# Side-chain swaps in a nanobody against an HhH-GPD domain-containing protein

The target was an HhH-GPD domain-containing protein.

Target sequence: MLHWFSVDHNDFTKMAAKYGPKLRSALLALPGVGEETADSLLVYVFDQPAFIADKYARNLFSFLGYRRIDTYAKLKRRIKLPANFDDRDAQEFHGLIDEFGKQCKTREQFQKSFLASFSLKNSD

Starting nanobody, numbered sequentially along the chain: QVQLQESGGGLVQAGGSLRLSCAVSGINKYFNYGYWYRQAPGKQRELVAIILIIGIELYADSAKGRFTISRDNTKNTVYLQMDNLKPEDTAVYYCNADYRGRGYWGQGTQVTVSS

The two are predicted to dock like this:
């Protein structure tokens, strides 16, 4: 319900404390909240680390050589976050991918980018 | 106050190996992204390897299969393991690291591969 997202700073902190490690599951249980929205809320509203495996991320890693990452869950499972990864790191990484993705939506656009001559260590 | 110090360069025969290190000091956490560049005499500086904050490694075609970039967040260090070295790998190698949206450069370390 809309009260879930009150602007009172204590409400967000209280919700994070209430659910702890189950916060993501609680967000996914809300109507209209899918995986991307839940992870975006974790990162930007609840100050929690998460990898947002959105379309820009899926495009980028596909262009770089990952296969079978056509869904949110498939890409998210391949990405392991380092120790001490925090919400600021998550916001920066998401922003970097978003900025690149806006300019490189197609393989043709990717081939004109500086990353075209680069490849992943373990591409498919 | 952020400083990057490369080490591990030197003279090596073709087919040999070197391991470059780049220690990052003056930061409170770990660097976000790490990069190795190289510049051969008379050529433009080129990016050879990237390591993302999540540990994913990207390689230029000239480096893939022979070079390995890695990071140790407990030592705030980025590495470049260079195997099967060729004379065309001769260059000054520079590390670059991103921290909180700013990039920082080391002074460079010379790698010379003799035939």
């Amino acid at each position: 319900m809309l009260h879930w997202f009150s602007v009172d700073h204590n409400d967000f902190t209280k919700m994070a404390a209430k659910y702890g490690p189950k916060l993501r599951s609680a967000l996914l249980a809300l109507p209209g909240v899918g995986e991307e929205t839940a992870d975006s809320l974790l990162v930007y509203v609840f100050d929690q680390p998460a990898f947002i495996a959105d379309k820009y991320a899926r495009n980028l890693f596909s262009f770089l050589g990952y296969r079978r990452i056509d869904t949110y869950a498939k890409l998210k499972r391949r990405i392991k976050l380092p120790a001490n990864f925090d919400d600021r790191d998550a916001q920066e990484f998401h922003g970097l991918i978003d900025e690149f993705g806006k300019q490189c939506k197609t393989r043709e656009q990717f081939q004109k980018s500086f990353l075209a001559s680069f490849s992943l260590k373990n591409s498919d | 106050q952020v400083q990057l110090q490369e080490s591990g360069g030197g003279l090596v025969q073709a087919g040999g190996s070197l391991r470059l290190s780049c220690a990052v000091s003056g930061i409170n956490k770990y660097f976000n992204y790490g990069y190795w560049y190289r510049q051969a005499p008379g050529k433009q500086r080129e990016l050879v390897a990237i390591i993302l904050i999540i540990g994913i490694e990207l390689y230029a075609d000239s480096a893939k299969g022979r070079f390995t970039i890695s990071r140790d967040n407990t030592k705030n260090t980025v590495y470049l393991q260079m195997d099967n070295l060729k004379p065309e790998d001769t260059a000054v190698y520079y590390c670059n690291a991103d921290y909180r949206g700013r990039g920082y450069w080391g002074q460079g370390t010379q790698v010379t591969v003799s035939s």

Every structure and effect described here came from computational prediction, and none was confirmed by experiment.

## Position 98 in CDR3

The first mutant carried Asp98→Gln in the binder's third complementarity-determining region (CDR3), where the aspartate had made no steady contact with the target. The swap probably improved binding, according to the prediction, and this mutant became the current lead. Gln98 found no lasting partner either, so the contacts did not explain the gain.

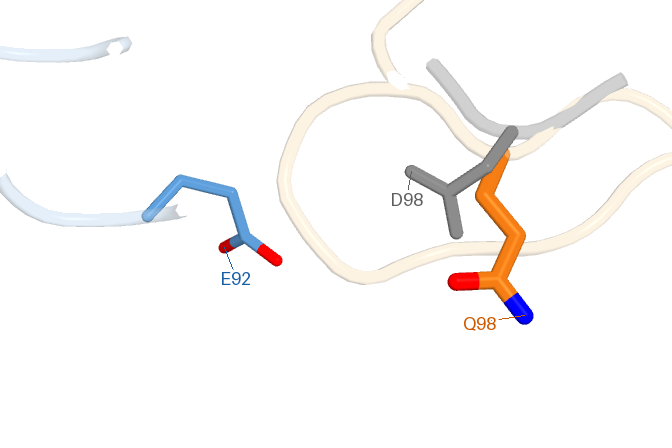
Asp98→Gln near the target's Glu92, with the old side chain in gray, the new one in orange and the target in blue. Throughout, dashed lines are the polar contacts of just the one model drawn; a bond that most other predictions lack is treated as absent in the text.

## CDR1 and CDR2 along the target's 79–93 stretch

Ile53→Ala shortened a CDR2 residue that had rested against the target's Phe85, Asp89 and Phe93. Grafting it onto the current lead greatly loosened the predicted grip, and it was dropped. Ala53 only grazed the target's Pro82 and Phe85, and new hydrogen bonds from the binder's Tyr30 and Asn32 did not compensate. A methyl group was probably too small to cover the two aromatic rings.

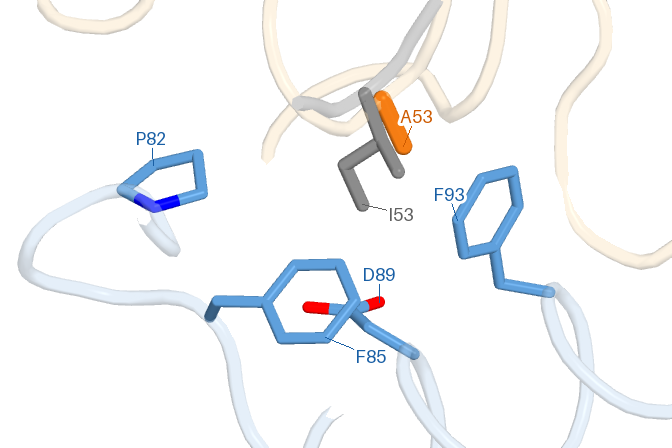
Ile53→Ala with the target's Pro82, Phe85, Asp89 and Phe93.

Tyr30→Pro altered CDR1, where the tyrosine had hydrogen-bonded to the target backbone at Ala83 and Phe85 and leaned on Asn84. The predicted effect was much weaker binding, so Tyr30 stayed. Proline still touched Asn84 but made neither hydrogen bond, and the binder's neighboring Lys29 lost its hold on Asn84. Proline has no hydrogen-bond donor and restricts the backbone, and either property could have unsettled this loop.

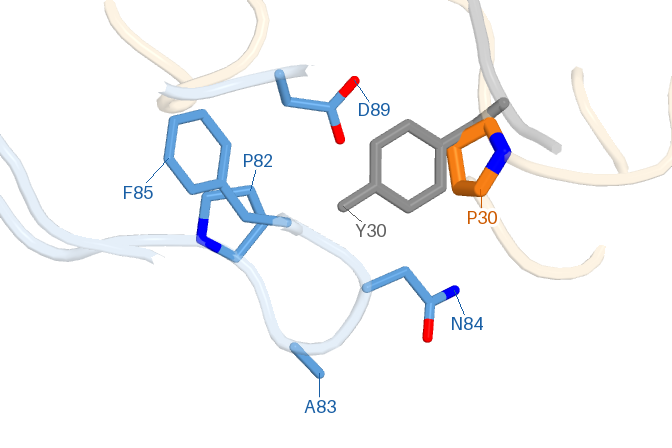
Tyr30→Pro beside target residues Pro82 to Phe85 and Asp89.

Ile53→Met placed a longer, unbranched side chain where the binder's isoleucine had met the target's Phe85, Asp89 and Phe93. If tested, this mutant would be expected to come out far behind the current lead, and it was set aside. Met53 kept all three partners and added the target's Glu92, while the binder's Arg100 slipped off the target's Arg88. These contacts hardly explained so large a loss. Taken with the alanine result, it suggested that the site favored the compact, branched shape of isoleucine.

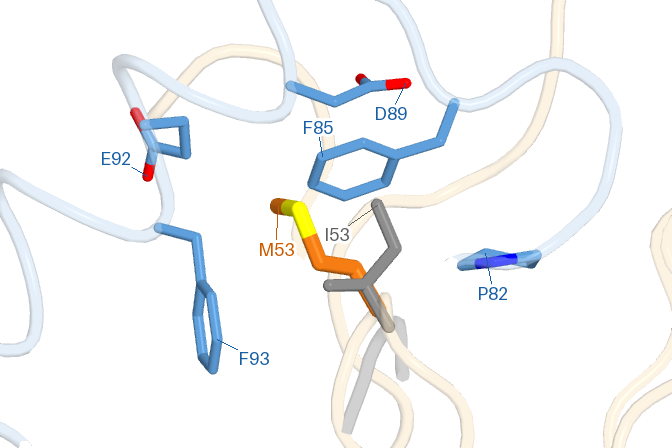
Ile53→Met among the target's Pro82, Phe85, Asp89, Glu92 and Phe93.

Ile54→Leu moved the branch point of the next CDR2 side chain, which had lain against the target's Ile79 and Phe93. Should the binder carry this swap, its computed affinity would fall steeply, so the current lead was kept. Leu54 left Ile79 and touched the target's Phe51, Leu81, Pro82, Phe85 and Phe93. Meanwhile, the binder's Tyr30 lost its bond to the target's Ala83, and its Tyr33 came off Phe93. Leucine apparently sat differently in the hydrophobic patch, gaining neighbors at the expense of CDR1's fit.

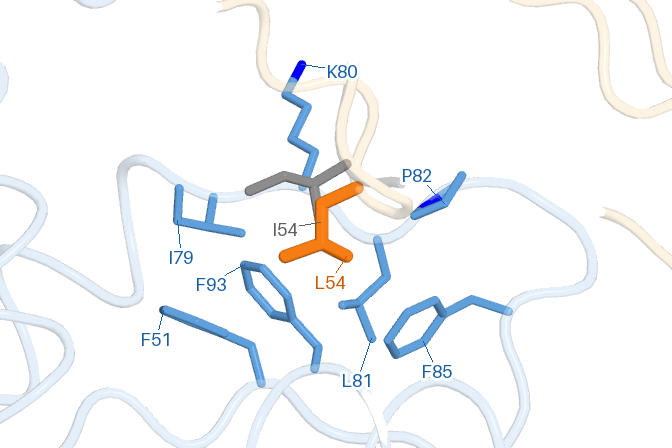
Ile54→Leu with the target's Phe51, Ile79, Leu81, Pro82, Phe85 and Phe93.

## Polar contacts across the three loops

One mutant combined Tyr30→Phe, Glu57→Tyr and Arg100→Lys. In the current lead, Tyr30 bonded to the target backbone at Ala83 and Phe85, and Glu57 in CDR2 formed a salt bridge with the target's Lys121. Arg100 in CDR3 paired with the target's Asp86 and Asp89 while lying against the like-charged Arg88. With these swaps, the modelled association seemed to deteriorate, and none was retained.

Phe30 had no steady contact, Tyr57 merely brushed target residues 119 to 121, and Lys100 scarcely reached the target's Glu92. Phenylalanine lacks tyrosine's hydroxyl, tyrosine lacks glutamate's charge, and lysine offers fewer hydrogen-bond donors than arginine. Each could have mattered, but their shares could not be separated.

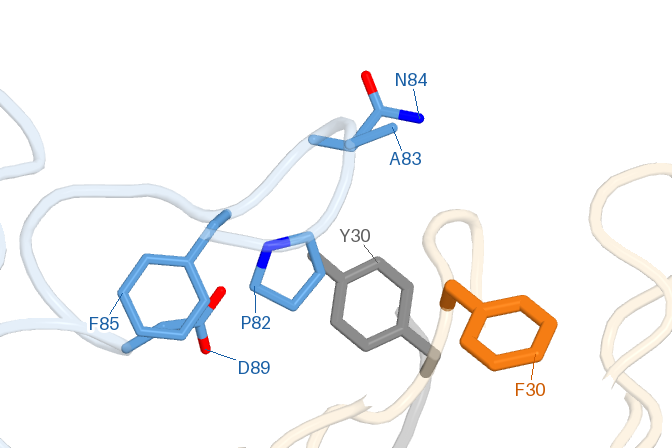
Tyr30→Phe beside target residues Pro82 to Phe85 and Asp89.

## The hydrophobic patch and its acidic rim

Ile54→Pro put a ring into CDR2 in place of the side chain that touched the target's Ile79 and Phe93. It was predicted to impair binding severely, and Ile54 was kept. Pro54 met the target's Phe85 and Phe93 but not Ile79, and the binder's Lys29 and Tyr30 lost backbone hydrogen bonds to the target's Asn84 and Ala83, respectively. As with leucine, leaving Ile79 went together with a disturbed CDR1, suggesting that the two loops depended on each other for their seating.

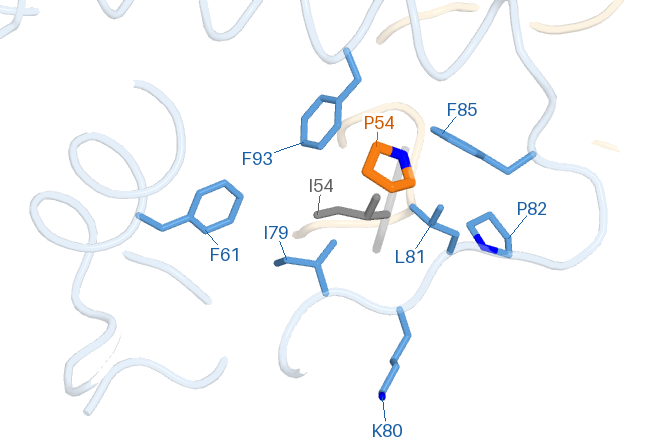
Ile54→Pro with the target's Phe61, Ile79, Pro82, Phe85 and Phe93.

Lys29→Tyr removed a positive charge from CDR1. The lysine had formed salt bridges with the target's Asp86 and Asp89, besides touching Asn84 and bonding to its backbone. Grafting the swap onto the current lead sharply weakened its modelled hold, and it went no further. Tyr29 hydrogen-bonded to both aspartates but lost Asn84. Neutral hydrogen bonds were presumably a poor substitute for charge pairing at this acidic spot.

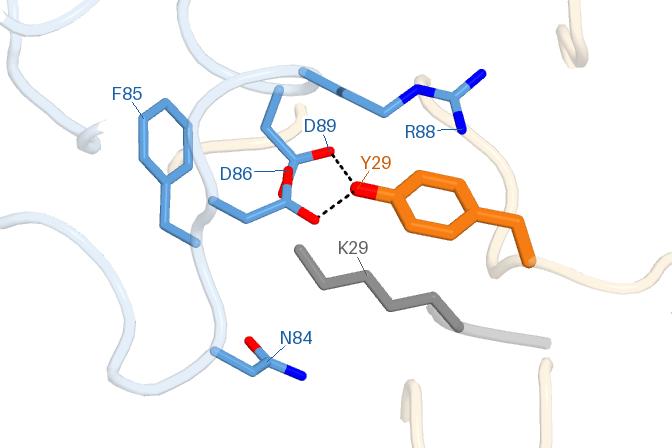
Lys29→Tyr facing the target's Asn84, Phe85, Asp86, Arg88 and Asp89.

## CDR2 at the target's C-terminal strand

Leu58→Asn made a polar residue of a CDR2 leucine that had nestled against the target's Leu64, Phe118 and Leu120. The computed effect was far weaker binding, and the swap was rejected. The mutant could not be placed reliably on the target, so no new contacts could be read. An amide among three hydrophobic side chains would probably give up its water without finding hydrogen-bond partners in return.

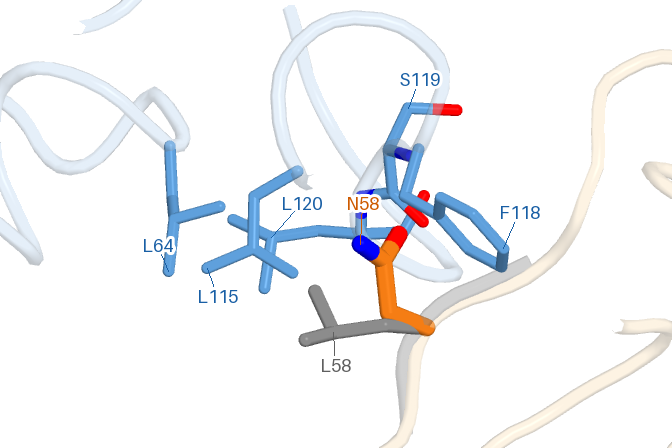
Leu58→Asn, laid onto the earlier design's pose, with the target's Leu64, Leu115, Phe118, Ser119 and Leu120.

## The loops around the target's 88–96 helix

Lys29→Arg, Tyr33→Asn and Ile54→Val were made together. Lys29 had engaged the target's Asn84, Asp86 and Asp89, Tyr33 in CDR1 had covered its Glu92, Phe93 and Leu96, and Ile54 had touched its Ile79 and Phe93. If tested, the mutant would be expected to come out about level with the current lead, which therefore stayed.

Arg29 preserved both salt bridges and the backbone bond, Val54 kept both of isoleucine's partners, and Asn33 only skimmed Phe93 and Leu96. Retaining the charge at 29 and the β-branch at 54 may have made those swaps tolerable, although opposing effects could have cancelled.

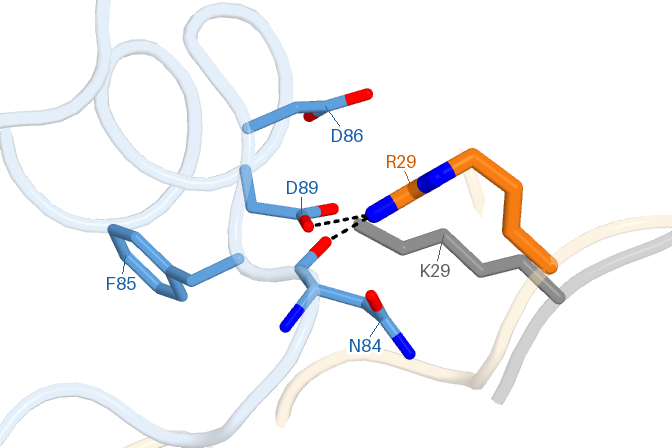
Lys29→Arg with the target's Asn84, Phe85, Asp86 and Asp89.

Tyr99→Phe removed a hydroxyl from a CDR3 residue with no steady target contact. Should the binder carry this swap, its predicted affinity would rise, and the mutant became the current lead, now holding both Gln98 and Phe99. Phe99 made no steady contact either. Among small shifts elsewhere, the binder's Gln98 gained a hydrogen bond to the target's Glu92, so the benefit may have come indirectly from how CDR3 sat.

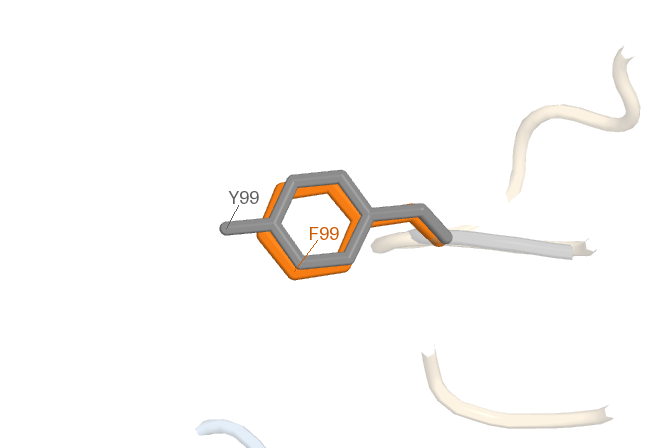
Tyr99→Phe, with no target residue close enough to be drawn.

Tyr30→Ile, Ile53→Leu and Ile54→Gly changed CDR1 and CDR2 at once. Tyr30 had bonded to the target backbone at Ala83 and Phe85, Ile53 had touched the target's Phe85, Asp89 and Phe93, and Ile54 its Phe61, Ile79 and Phe93. With these swaps, the predicted association seemed to deteriorate badly, and all were discarded. No dependable arrangement of the complex emerged. Losing a hydroxyl, reshaping one hydrophobic side chain and deleting another plausibly removed too much support, though no single swap could be blamed.

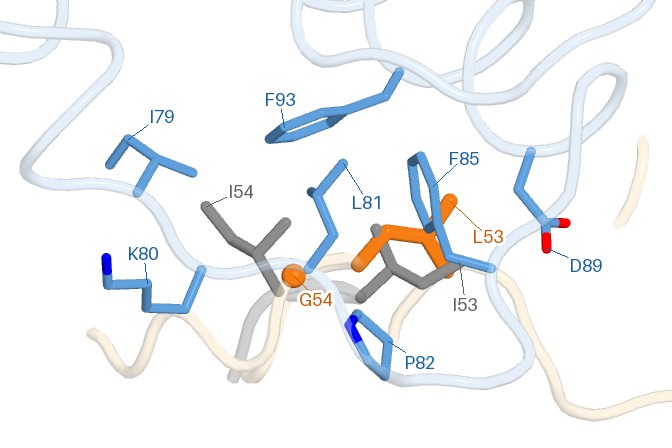
Ile53→Leu and Ile54→Gly with the target's Ile79, Pro82, Phe85, Asp89 and Phe93.

Another mutant joined Tyr33→Asn with Gln98→Asp and Arg102→Gly. Tyr33 had lain against the target's Glu92 and Leu96 and bonded to the Glu92 backbone. Gln98 also bonded to Glu92, whereas Arg102 in CDR3 had no steady partner. The combination was predicted to improve binding, and all three swaps passed into the current lead.

Asn33 settled against the target's Phe93, and the restored Asp98 against its Leu96. The binder's Leu52 reached the target's Phe61, and its Arg100 gained a backbone hydrogen bond with Glu92. A smaller residue at 33 may have let CDR3 settle differently on the helix, but no swap was isolated. The earlier advantage of Gln98 might thus have depended on its surroundings.

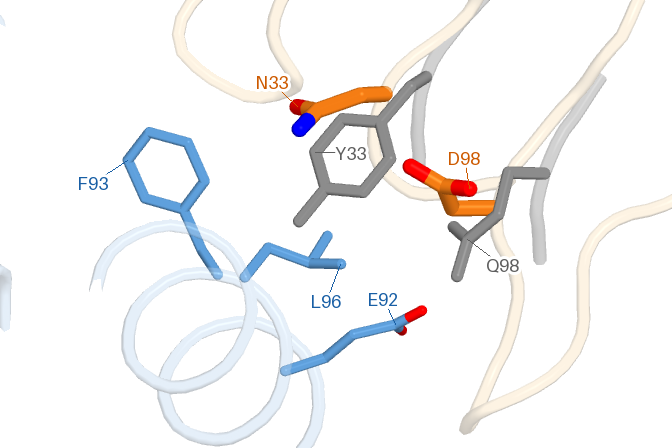
Tyr33→Asn and Gln98→Asp with the target's Glu92, Phe93 and Leu96.

Asn32→Arg introduced a long cation in CDR1, where the asparagine had rested on the target's Glu92. Grafting it onto the current lead markedly loosened the computed grip, so Asn32 remained. Arg32 did form a salt bridge with Glu92, but the binder's Asn33, Leu47 and Leu52 lost contact with the target's Phe93, Phe114 and Phe61, respectively. Accommodating the larger side chain seemed to cost more in packing than the ion pair returned.

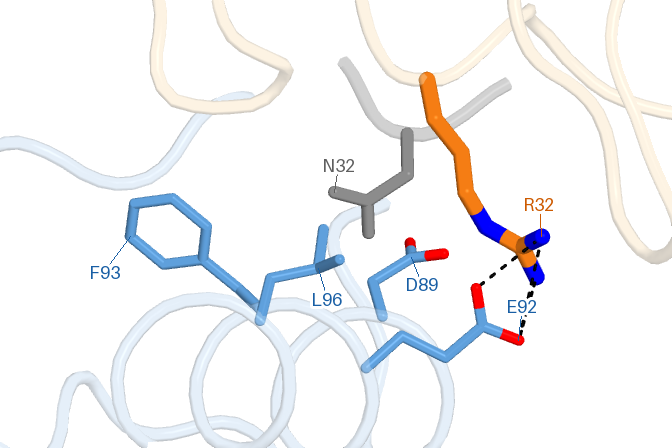
Asn32→Arg with the target's Asp89, Glu92, Phe93 and Leu96.

Asn33→Tyr, Ile53→Val and Tyr59→Asn formed the next mutant. Asn33 had touched the target's Phe93, and Ile53 its Phe85, Asp89 and Phe93. Tyr59 in CDR2 had leaned on the target's Lys121 and paired backbone to backbone with Ser119. The predicted effect was weaker binding, and the current lead stood.

Tyr33 spread over the target's Glu92, Phe93 and Leu96, but Val53 no longer reached Asp89. Asn59 kept the backbone bond, which needs no particular side chain, and lost Lys121. Either reduction in packing, or the renewed bulk at 33, could have been responsible.

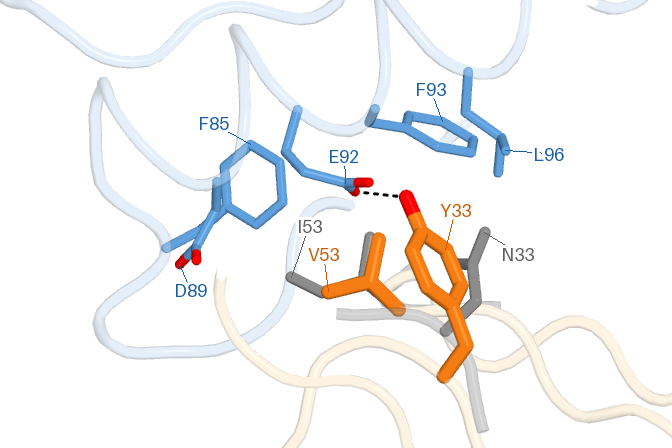
Ile53→Val and Asn33→Tyr with the target's Phe85, Asp89, Glu92, Phe93 and Leu96.

## CDR2 between the target's Leu64 and Leu120

Leu58→Ile rebranched the binder side chain that, in the current lead, touched the target's Leu64 and Leu120. If tested, it would be expected to finish about even with the current lead, and it was not adopted. Ile58 kept both partners and added the target's Phe118, which the binder's Ile50 gave up. Set beside the asparagine result, this suggested that hydrophobic character mattered more here than exact shape.

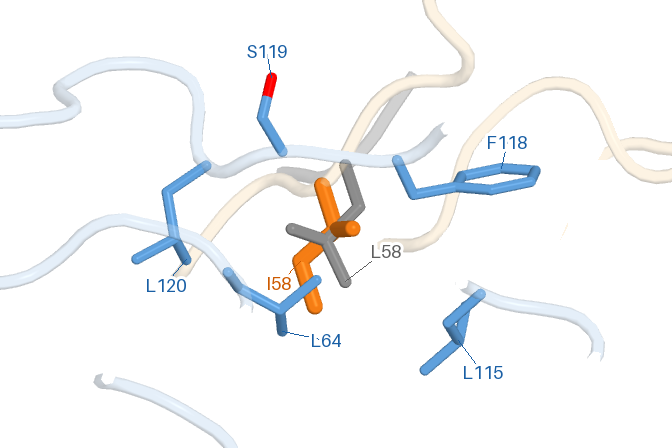
Leu58→Ile with the target's Leu64, Leu115, Phe118, Ser119 and Leu120.

## What the target favored

The best design overall came from the mutant combining Tyr33→Asn, Gln98→Asp and Arg102→Gly. Because position 98 had reverted, it differed from the start only by Tyr33→Asn, Tyr99→Phe and Arg102→Gly. Its interface was modelled with confidence, and its predicted binding was far better than that of the starting nanobody.

Final sequence: QVQLQESGGGLVQAGGSLRLSCAVSGINKYFNNGYWYRQAPGKQRELVAIILIIGIELYADSAKGRFTISRDNTKNTVYLQMDNLKPEDTAVYYCNADFRGGGYWGQGTQVTVSS

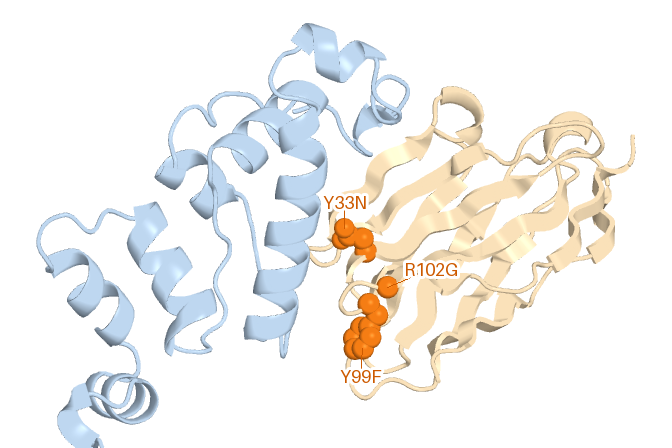
The whole final complex, with the target in pale blue, the binder in pale orange and the side chains that differ from the start as orange spheres.

The predictions favored a closely fitted hydrophobic center, with the binder's Ile53 against the target's Phe85 and Phe93 and a β-branched residue at 54 reaching its Ile79. Beside this, they favored Tyr30 bonding to the target backbone, and a positive residue at 29, together with Arg100, facing the target's Asp86 and Asp89. Along the target's 118–121 strand, they favored leucine or isoleucine at binder position 58, flanked by Glu57 and Tyr59 and their backbone hydrogen bonds, although those two were changed only in combinations.

The predicted gains came from CDR3 and position 33, with that core left intact. The predictions disfavored proline at binder positions 30 and 54, alanine or methionine at 53, leucine at 54, tyrosine at 29, asparagine at 58 and arginine at 32. For this target, they favored preserving the fit of CDR1 and CDR2 over adding contacts or a salt bridge that disturbed it.